An aromatic tryptophan, set in a strand amid acidic and nonpolar neighbours, marks the site studied here on a cupin domain-containing protein from Rhodoligotrophos. The binder was a 74-residue minibinder with two helices. All structures and effects on binding were computed, and should be read as plausible estimates rather than measurements.

Target sequence: MGIITLDRHAPDSPKPEADRPGKVISGNPTNITWNFTEHEDGRLVSGMWESEVGKWEASFPEWEFCHIISGEVIITVGNKATTYRAGDAFVMEPGLVCTWEVTQKLLKHYVILAPKG

Starting binder: VPDLSGPENLPIRMKVMRILRGMIVTLRRMIRILEEMKNRSNNQRERRILRRMIRILRGMVEILRGMLTRLRHQ

Computed backbone of the complex, before any changes:
């Protein structure tokens, strides 16, 4: 209700949730999720995500908007690689399979929408 | 939480995530009912029992939300 500020350093920020990709290629890409908002019982969420340097095989079952706050990532789909840095934004469509290579500690905003059904 | 990060597991991963969301919906509904019962109660023993039940269900919701977050970001 009202405005929810995405500030992971605020005293009322959500509990950070640490994890690690399942199919790591190189590095030690531990990540942290701050899940700030939830609507429709988890169908629509938004927050922040941070990853240490590393490379992994990634897949995305949900629609996801990403806005890169800081750092650098190279995302490869098939044989096409794209580098994203601070200020860049992109959308991942459901079913995407790719590699993520975080080359500088990455921080992003995200909005995720689960498919109907 | 199972490791379902492979692309061959996307359909199963999506199904598991849908199930987790459904379980969260059900648990949150139960919590609302128990909260309404507690707010109407004038019996301190009954209120204490309801508070304990609500706390347990909220713990279960937290576990399921964590599992959903992990599957979401695999």
């Amino acid at each position: 209700m009202g405005i929810i500020t995405l500030d992971r350093h605020a005293p009322d920020s959500p509990k950070p949730e640490a994890d690690r990709p399942g199919k790591v290629i190189s590095g030690n890409p531990t990540n942290i999720t701050w899940n700030f908002t939830e609507h429709e019982d988890g169908r629509l969420v938004s927050g922040m995500w941070e990853s240490e340097v590393g490379k992994w095989e990634a897949s995305f079952p949900e629609w996801e908007f990403c806005h890169i706050i800081s750092g650098e990532v190279i995302i490869t789909v098939g044989n096409k690689a794209t580098t994203y840095r601070a200020g860049d934004a992109f959308v991942m469509e459901p079913g995407l399979v790719c590699t993520w290579e975080v080359t500088q500690k990455l921080l992003k905003h995200y909005v995720i929408l689960a498919p109907k059904g | 939480v199972p490791d379902l990060s492979g692309p061959e597991n996307l359909p199963i991963r999506m199904k598991v995530m849908r199930i987790l969301r459904g379980m969260i919906v059900t648990l949150r509904r139960m919590i609302r009912i128990l909260e309404e019962m507690k707010n109407r109660s004038n019996n301190q023993r009954e209120r204490r029992i309801l508070r304990r039940m609500i706390r347990i269900l909220r713990g279960m919701v937290e576990i399921l939300r964590g599992m959903l977050t992990r599957l979401r970001h695999q």

In the starting model, the binder's first helix ran past target S59, P61 and D41, while its second reached target E62, I112, Y110 and the tryptophan, W49. Every swap was made in the binder. Each mutant was built on and compared with the incumbent, the best design up to that point.

## Mutant 1: R13N and R28K

Together, R13N and R28K were predicted to impair binding severely. Binder R13 had hydrogen-bonded to target S59, including its backbone, and rested against P61, while binder R28 had formed salt bridges with target E38 and D41. The mutant could not be placed reliably. Asparagine is shorter than arginine and lysine offers fewer hydrogen-bond donors, so either swap could have contributed.

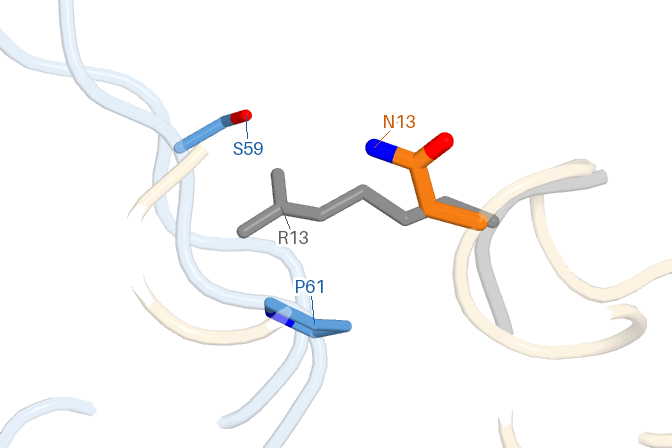
R13N laid onto the earlier pose, with the old side chain in gray, the new one in orange and target S59 and P61 in blue. Here and below, any dashes link polar atoms that lie close in one sampled model; the text goes by what most predictions agree on, which may be fewer bonds.

## Mutant 2: R28I

R28I was expected to reduce affinity sharply. Isoleucine could not replace arginine's salt bridges to target E38 and D41, and no credible binding pose emerged. This acidic patch appeared to need a long, positively charged partner.

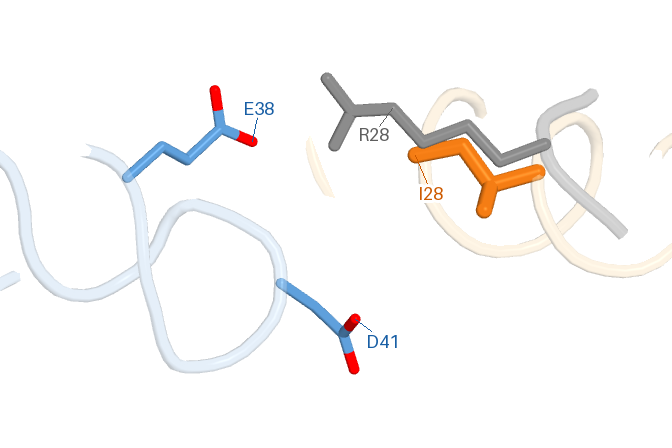
R28I beside target E38 and D41.

## Mutant 3: R18T

R18T was predicted to be neutral, and the incumbent stayed. Binder R18 had lain against target G117 and hydrogen-bonded to its backbone, whereas threonine made no lasting contact. The salt bridge from binder R28 to target D41 also lapsed. The contact with G117, the target's last and probably mobile residue, seemed dispensable.

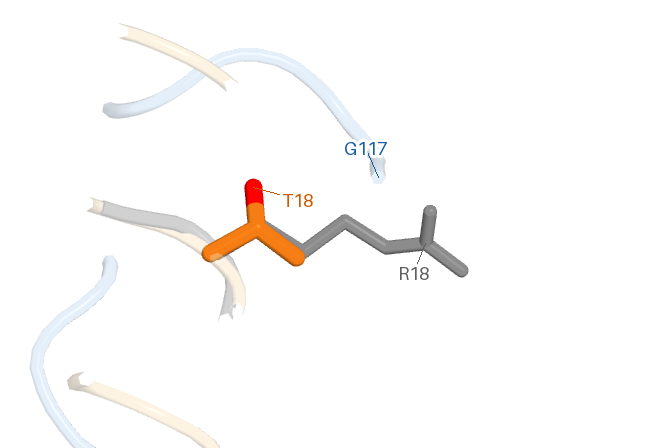
R18T near target G117.

## Mutant 4: P7I and R21K

The mutant carrying P7I and R21K came out behind in the prediction. Binder P7 had rested on target V97, and binder R21 had only grazed the region around target D41, E62 and A114. The binder adopted another pose, in which neither replacement held a contact. Losing proline's rigidity may have mattered, but the swaps were not tested separately.

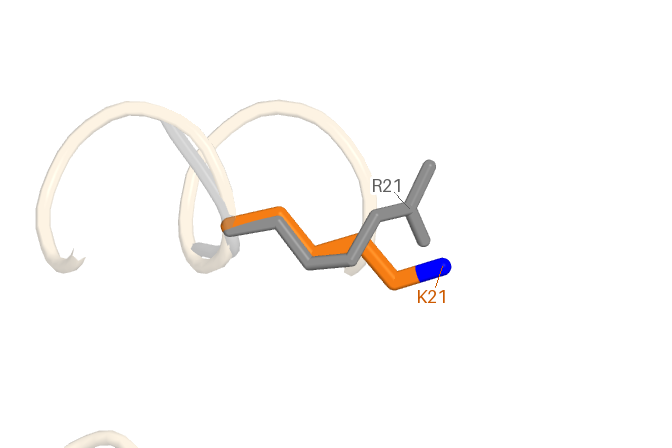
R21K, with the old binder laid onto the new pose and no target residue close enough to draw.

## Mutant 5: L10I

L10I scored level with the incumbent in the prediction and was not retained. Isoleucine sat against target S59, P61 and G95 as leucine had, suggesting that either aliphatic shape suited this patch. Elsewhere, binder R21 met target R43, and binder R28 lost its salt bridge to target D41.

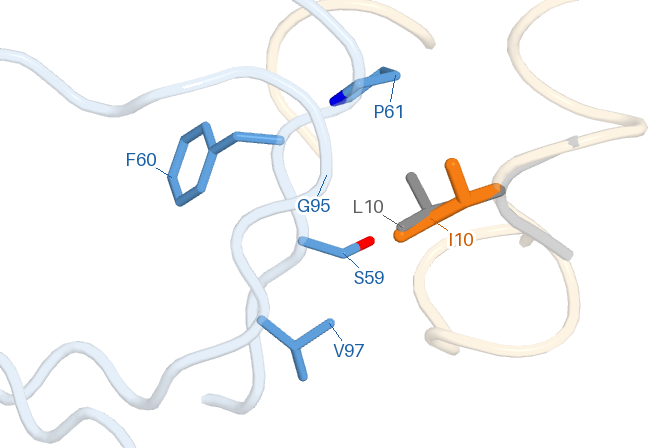
L10I among target S59, F60, P61, G95 and V97.

## Mutant 6: R13Y

R13Y was predicted to be deleterious. Tyrosine lay against target S59 and P61 but did not reproduce arginine's hydrogen bonds to S59, and binder L10 lost touch with that serine. Covering the surface was apparently no substitute for hydrogen bonding to it.

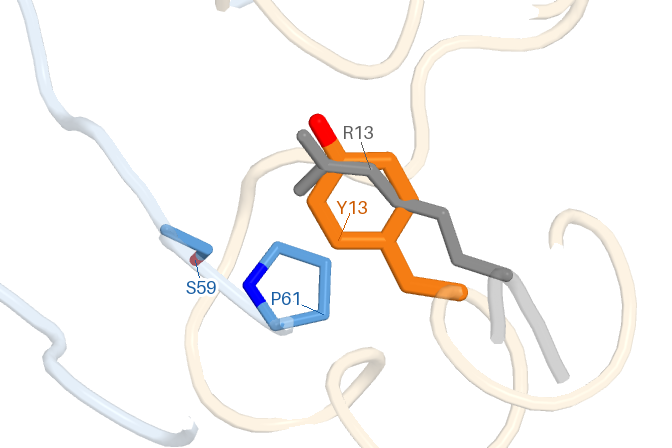
R13Y next to target S59 and P61.

## Mutant 7: R72I

With R72I, the design fell far behind in the prediction. Binder R72 had lain along target V45, E62 and I112, forming a salt bridge with E62 and a hydrogen bond to the G42 backbone. Arginine's greasy stem and charged tip fitted this mixed surface. Isoleucine offered only nonpolar character, and the complex could no longer be modelled with confidence.

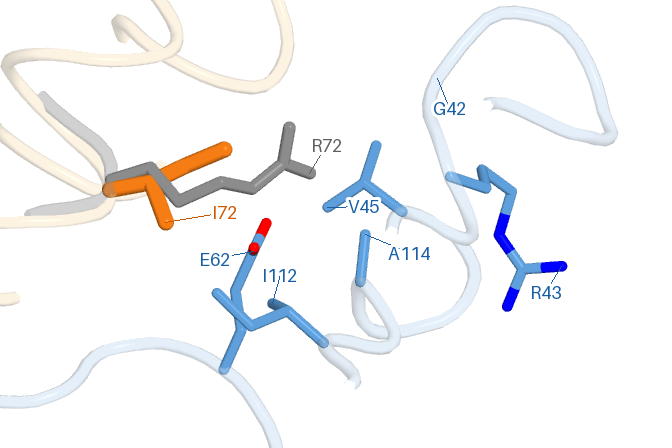
R72I amid target G42, R43, V45, E62, I112 and A114.

## Mutant 8: G66R

G66R was expected to enhance affinity, and this mutant became the incumbent. Glycine had only brushed target E17, and arginine made similarly marginal contact with target K15 and E17, so contacts did not explain the gain. Replacing a flexible glycine may have steadied the second helix.

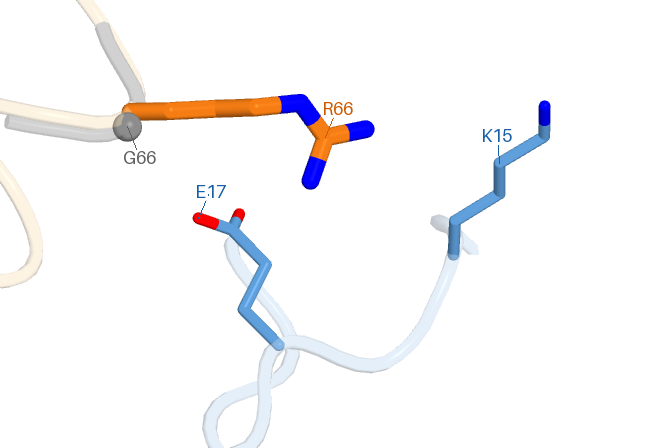
G66R near target K15 and E17.

## Mutant 9: V1L and H73M

V1L with H73M was predicted to improve binding, and both were carried forward. Position 1 stayed clear of the target with either residue. Binder H73 had contacted target T33, W49 and Y110, whereas methionine settled against Y110 and I112. Binder Q74 gained a hydrogen bond to the target G22 backbone, and binder T69 parted from target E17. A flexible, nonpolar fit at position 73 was the likelier cause, although it was not isolated.

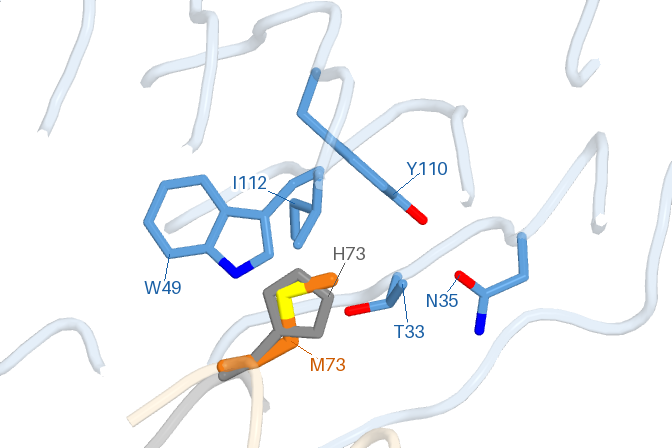
H73M among target T33, N35, W49, Y110 and I112.

## Mutant 10: K15E and M73F

Combining K15E with M73F was predicted to be neutral, so neither was kept. Binder position 15 had no persistent contact before or after. Phenylalanine retained methionine's contacts with target Y110 and I112 and added T33 and W49. Binder R21 reached target A114, but binder Q74 lost its hydrogen bond to target G22. The wider aromatic contact brought no evident net gain.

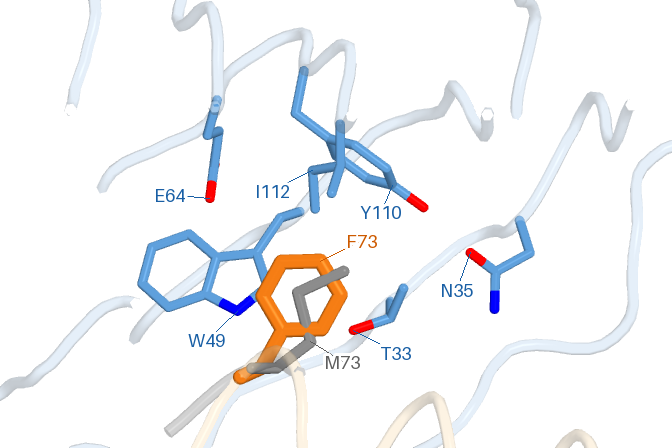
M73F with target T33, W49, Y110 and I112 among its neighbours.

## Mutant 11: R55S

R55S was expected to leave affinity essentially unchanged, and the incumbent stood. Neither residue engaged the target from this second-helix position, which probably explained the tolerance. Elsewhere, binder R18 gained a hydrogen bond to the target G117 backbone.

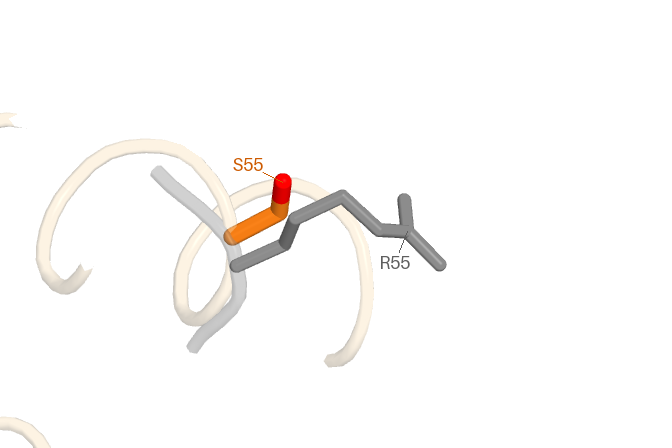
R55S, with no target residue close enough to draw.

## Mutant 12: M14A

M14A came out ahead in the prediction and gave the next incumbent. Methionine had pressed against target P61, which alanine only skimmed. Binder R13 also lost contact with P61, while binder M73 gained contact with target W49. A small, helix-favoring residue may have let the binder seat better, though the contacts alone did not establish this.

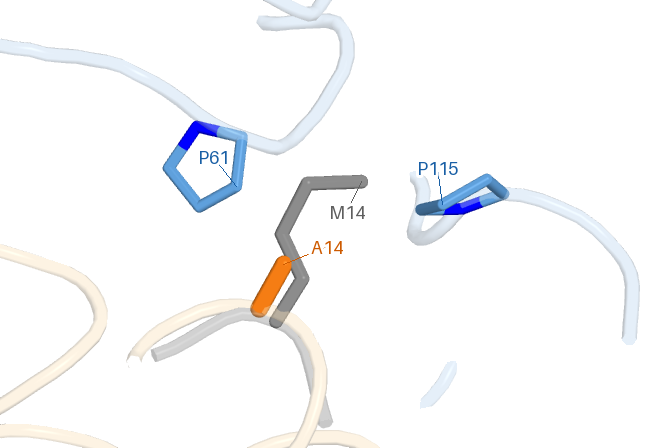
M14A near target P61 and P115.

## Mutant 13: R72G and M73L

The R72G and M73L pair was predicted to be strongly deleterious. The binder shifted to another pose, losing R72's contacts with target G42, V45, E62 and I112 and M73's with W49, Y110 and I112. Neither new residue engaged the target. Given mutant 7, removing the arginine was probably sufficient, leaving the effect of leucine unresolved.

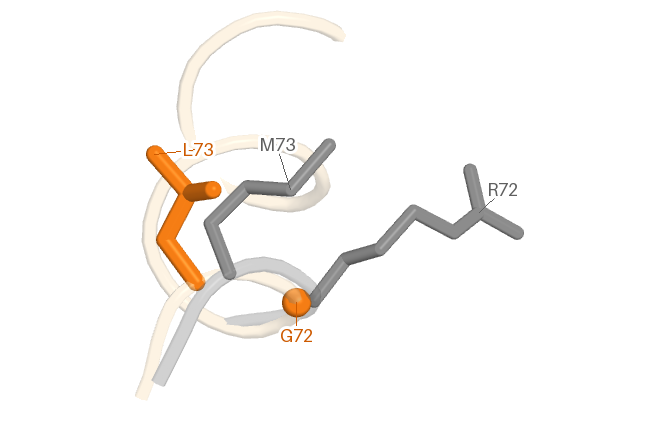
R72G and M73L, with the old binder laid onto the new pose and no target residue close enough to draw.

## Mutant 14: V25A

V25A was predicted to be neutral and was not adopted. Alanine touched target D41 as valine had, so the extra bulk seemed unnecessary. Contacts shifted elsewhere: the first helix gained some with target G42, R43 and P61, while binder residues 72 to 74 lost some with target E62, W49 and G22.

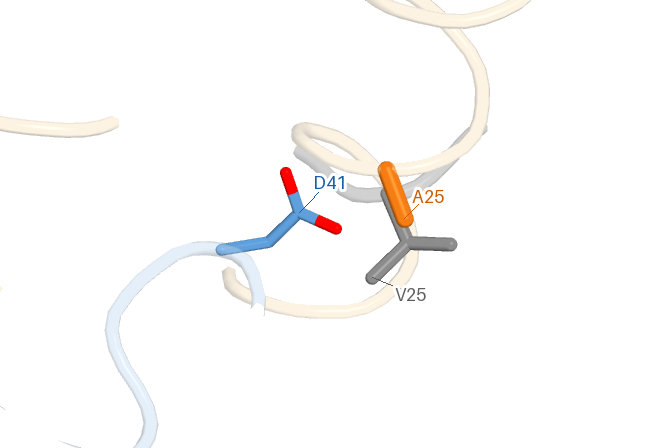
V25A beside target D41.

## Mutant 15: S5T and M73Q

S5T together with M73Q scored below the incumbent in the prediction. Threonine rested against target G22 just as serine had. Glutamine stayed on target W49 and hydrogen-bonded to it, but gave up methionine's contacts with Y110 and I112. A polar amide probably suited this nonpolar patch less well, although S5T could not be excluded as a cause.

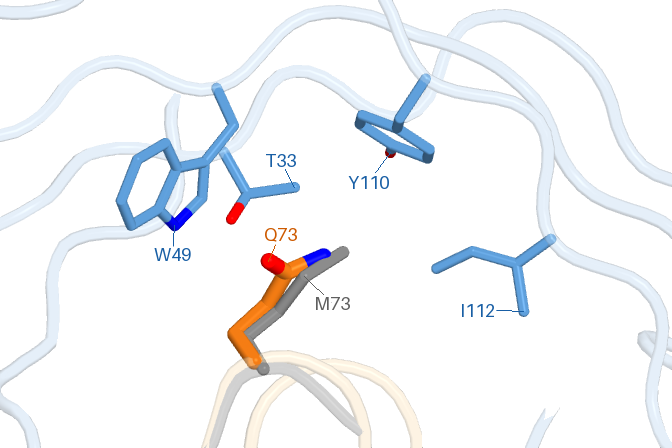
M73Q among target T33, W49, Y110 and I112.

## Mutant 16: T69S and R72L

T69S with R72L was expected to reduce affinity greatly. Binder T69 had touched target T33 and hydrogen-bonded to N35. In the altered pose, neither serine nor leucine held onto the target. Like isoleucine and glycine, leucine could not supply R72's polar bonds to target G42 and E62, the likeliest cause; the share due to T69S remained unknown.

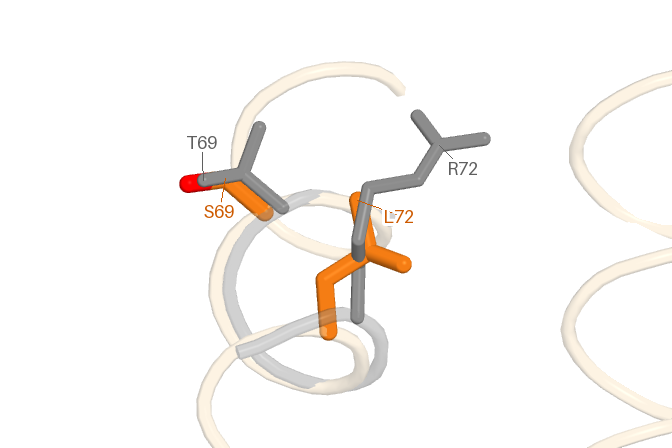
R72L and T69S, with the old binder laid onto the new pose and no target residue close enough to draw.

## Mutant 17: R66S and M73F

Pairing R66S with M73F was predicted to impair binding. Serine only grazed target E17, and the swap removed a positive charge that had sat close to target K15. Phenylalanine added target T33 to methionine's contacts, while binder Q74 again lost its bond to target G22. Since M73F had been tolerated in mutant 10, suspicion fell on R66S, perhaps through serine's weaker helix propensity, but neither swap was isolated.

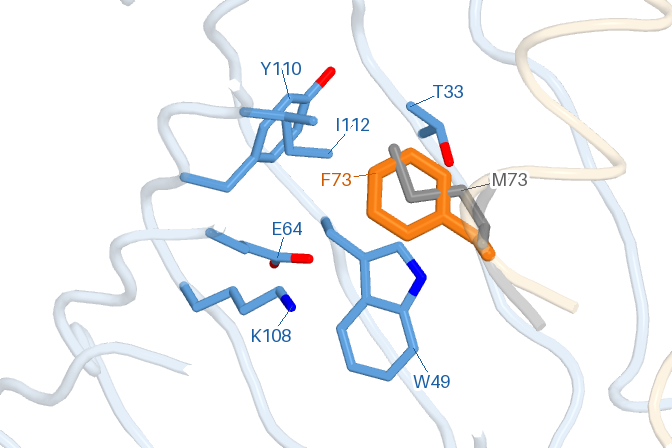
M73F with target T33, W49, Y110 and I112 among its neighbours.

## The resulting design

Mutant 12, carrying V1L, M14A, G66R and H73M, was the best overall. It came out far ahead of the starting binder in the prediction, with a confidently modelled interface.

Final binder: LPDLSGPENLPIRAKVMRILRGMIVTLRRMIRILEEMKNRSNNQRERRILRRMIRILRGMVEILRRMLTRLRMQ

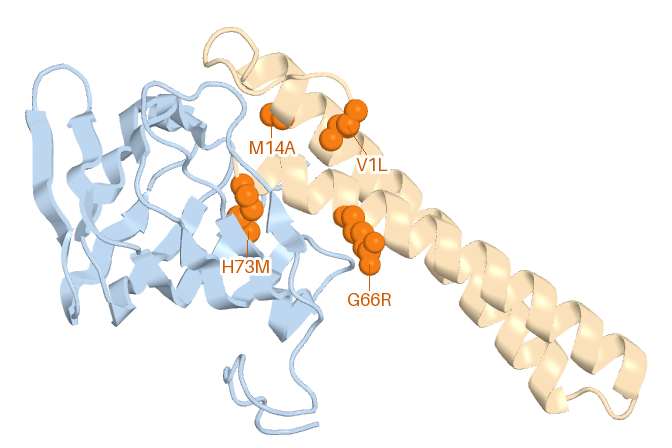
The whole final complex, with the target in pale blue, the binder in pale orange and side chains differing from the start as orange spheres.

The predictions favored arginine at three binder positions: 72, lying along target V45 and I112 and bonding to E62 and G42; 28, facing target E38 and D41; and 13, hydrogen-bonding to target S59. They also favored a nonpolar residue such as methionine at 73, against target W49, Y110 and I112, with leucine or isoleucine at 10 and alanine at 14 near target P61. Arginine was preferred at 66, possibly for helix stability, whereas positions 18, 25 and 55 tolerated smaller side chains.

The changes to avoid, by the same predictions, were uncharged replacements at 28 or 72 and loss of hydrogen bonding at 13. Evidence from paired swaps argued more tentatively against glutamine at 73, serine at 66, and changing P7 and R21 together.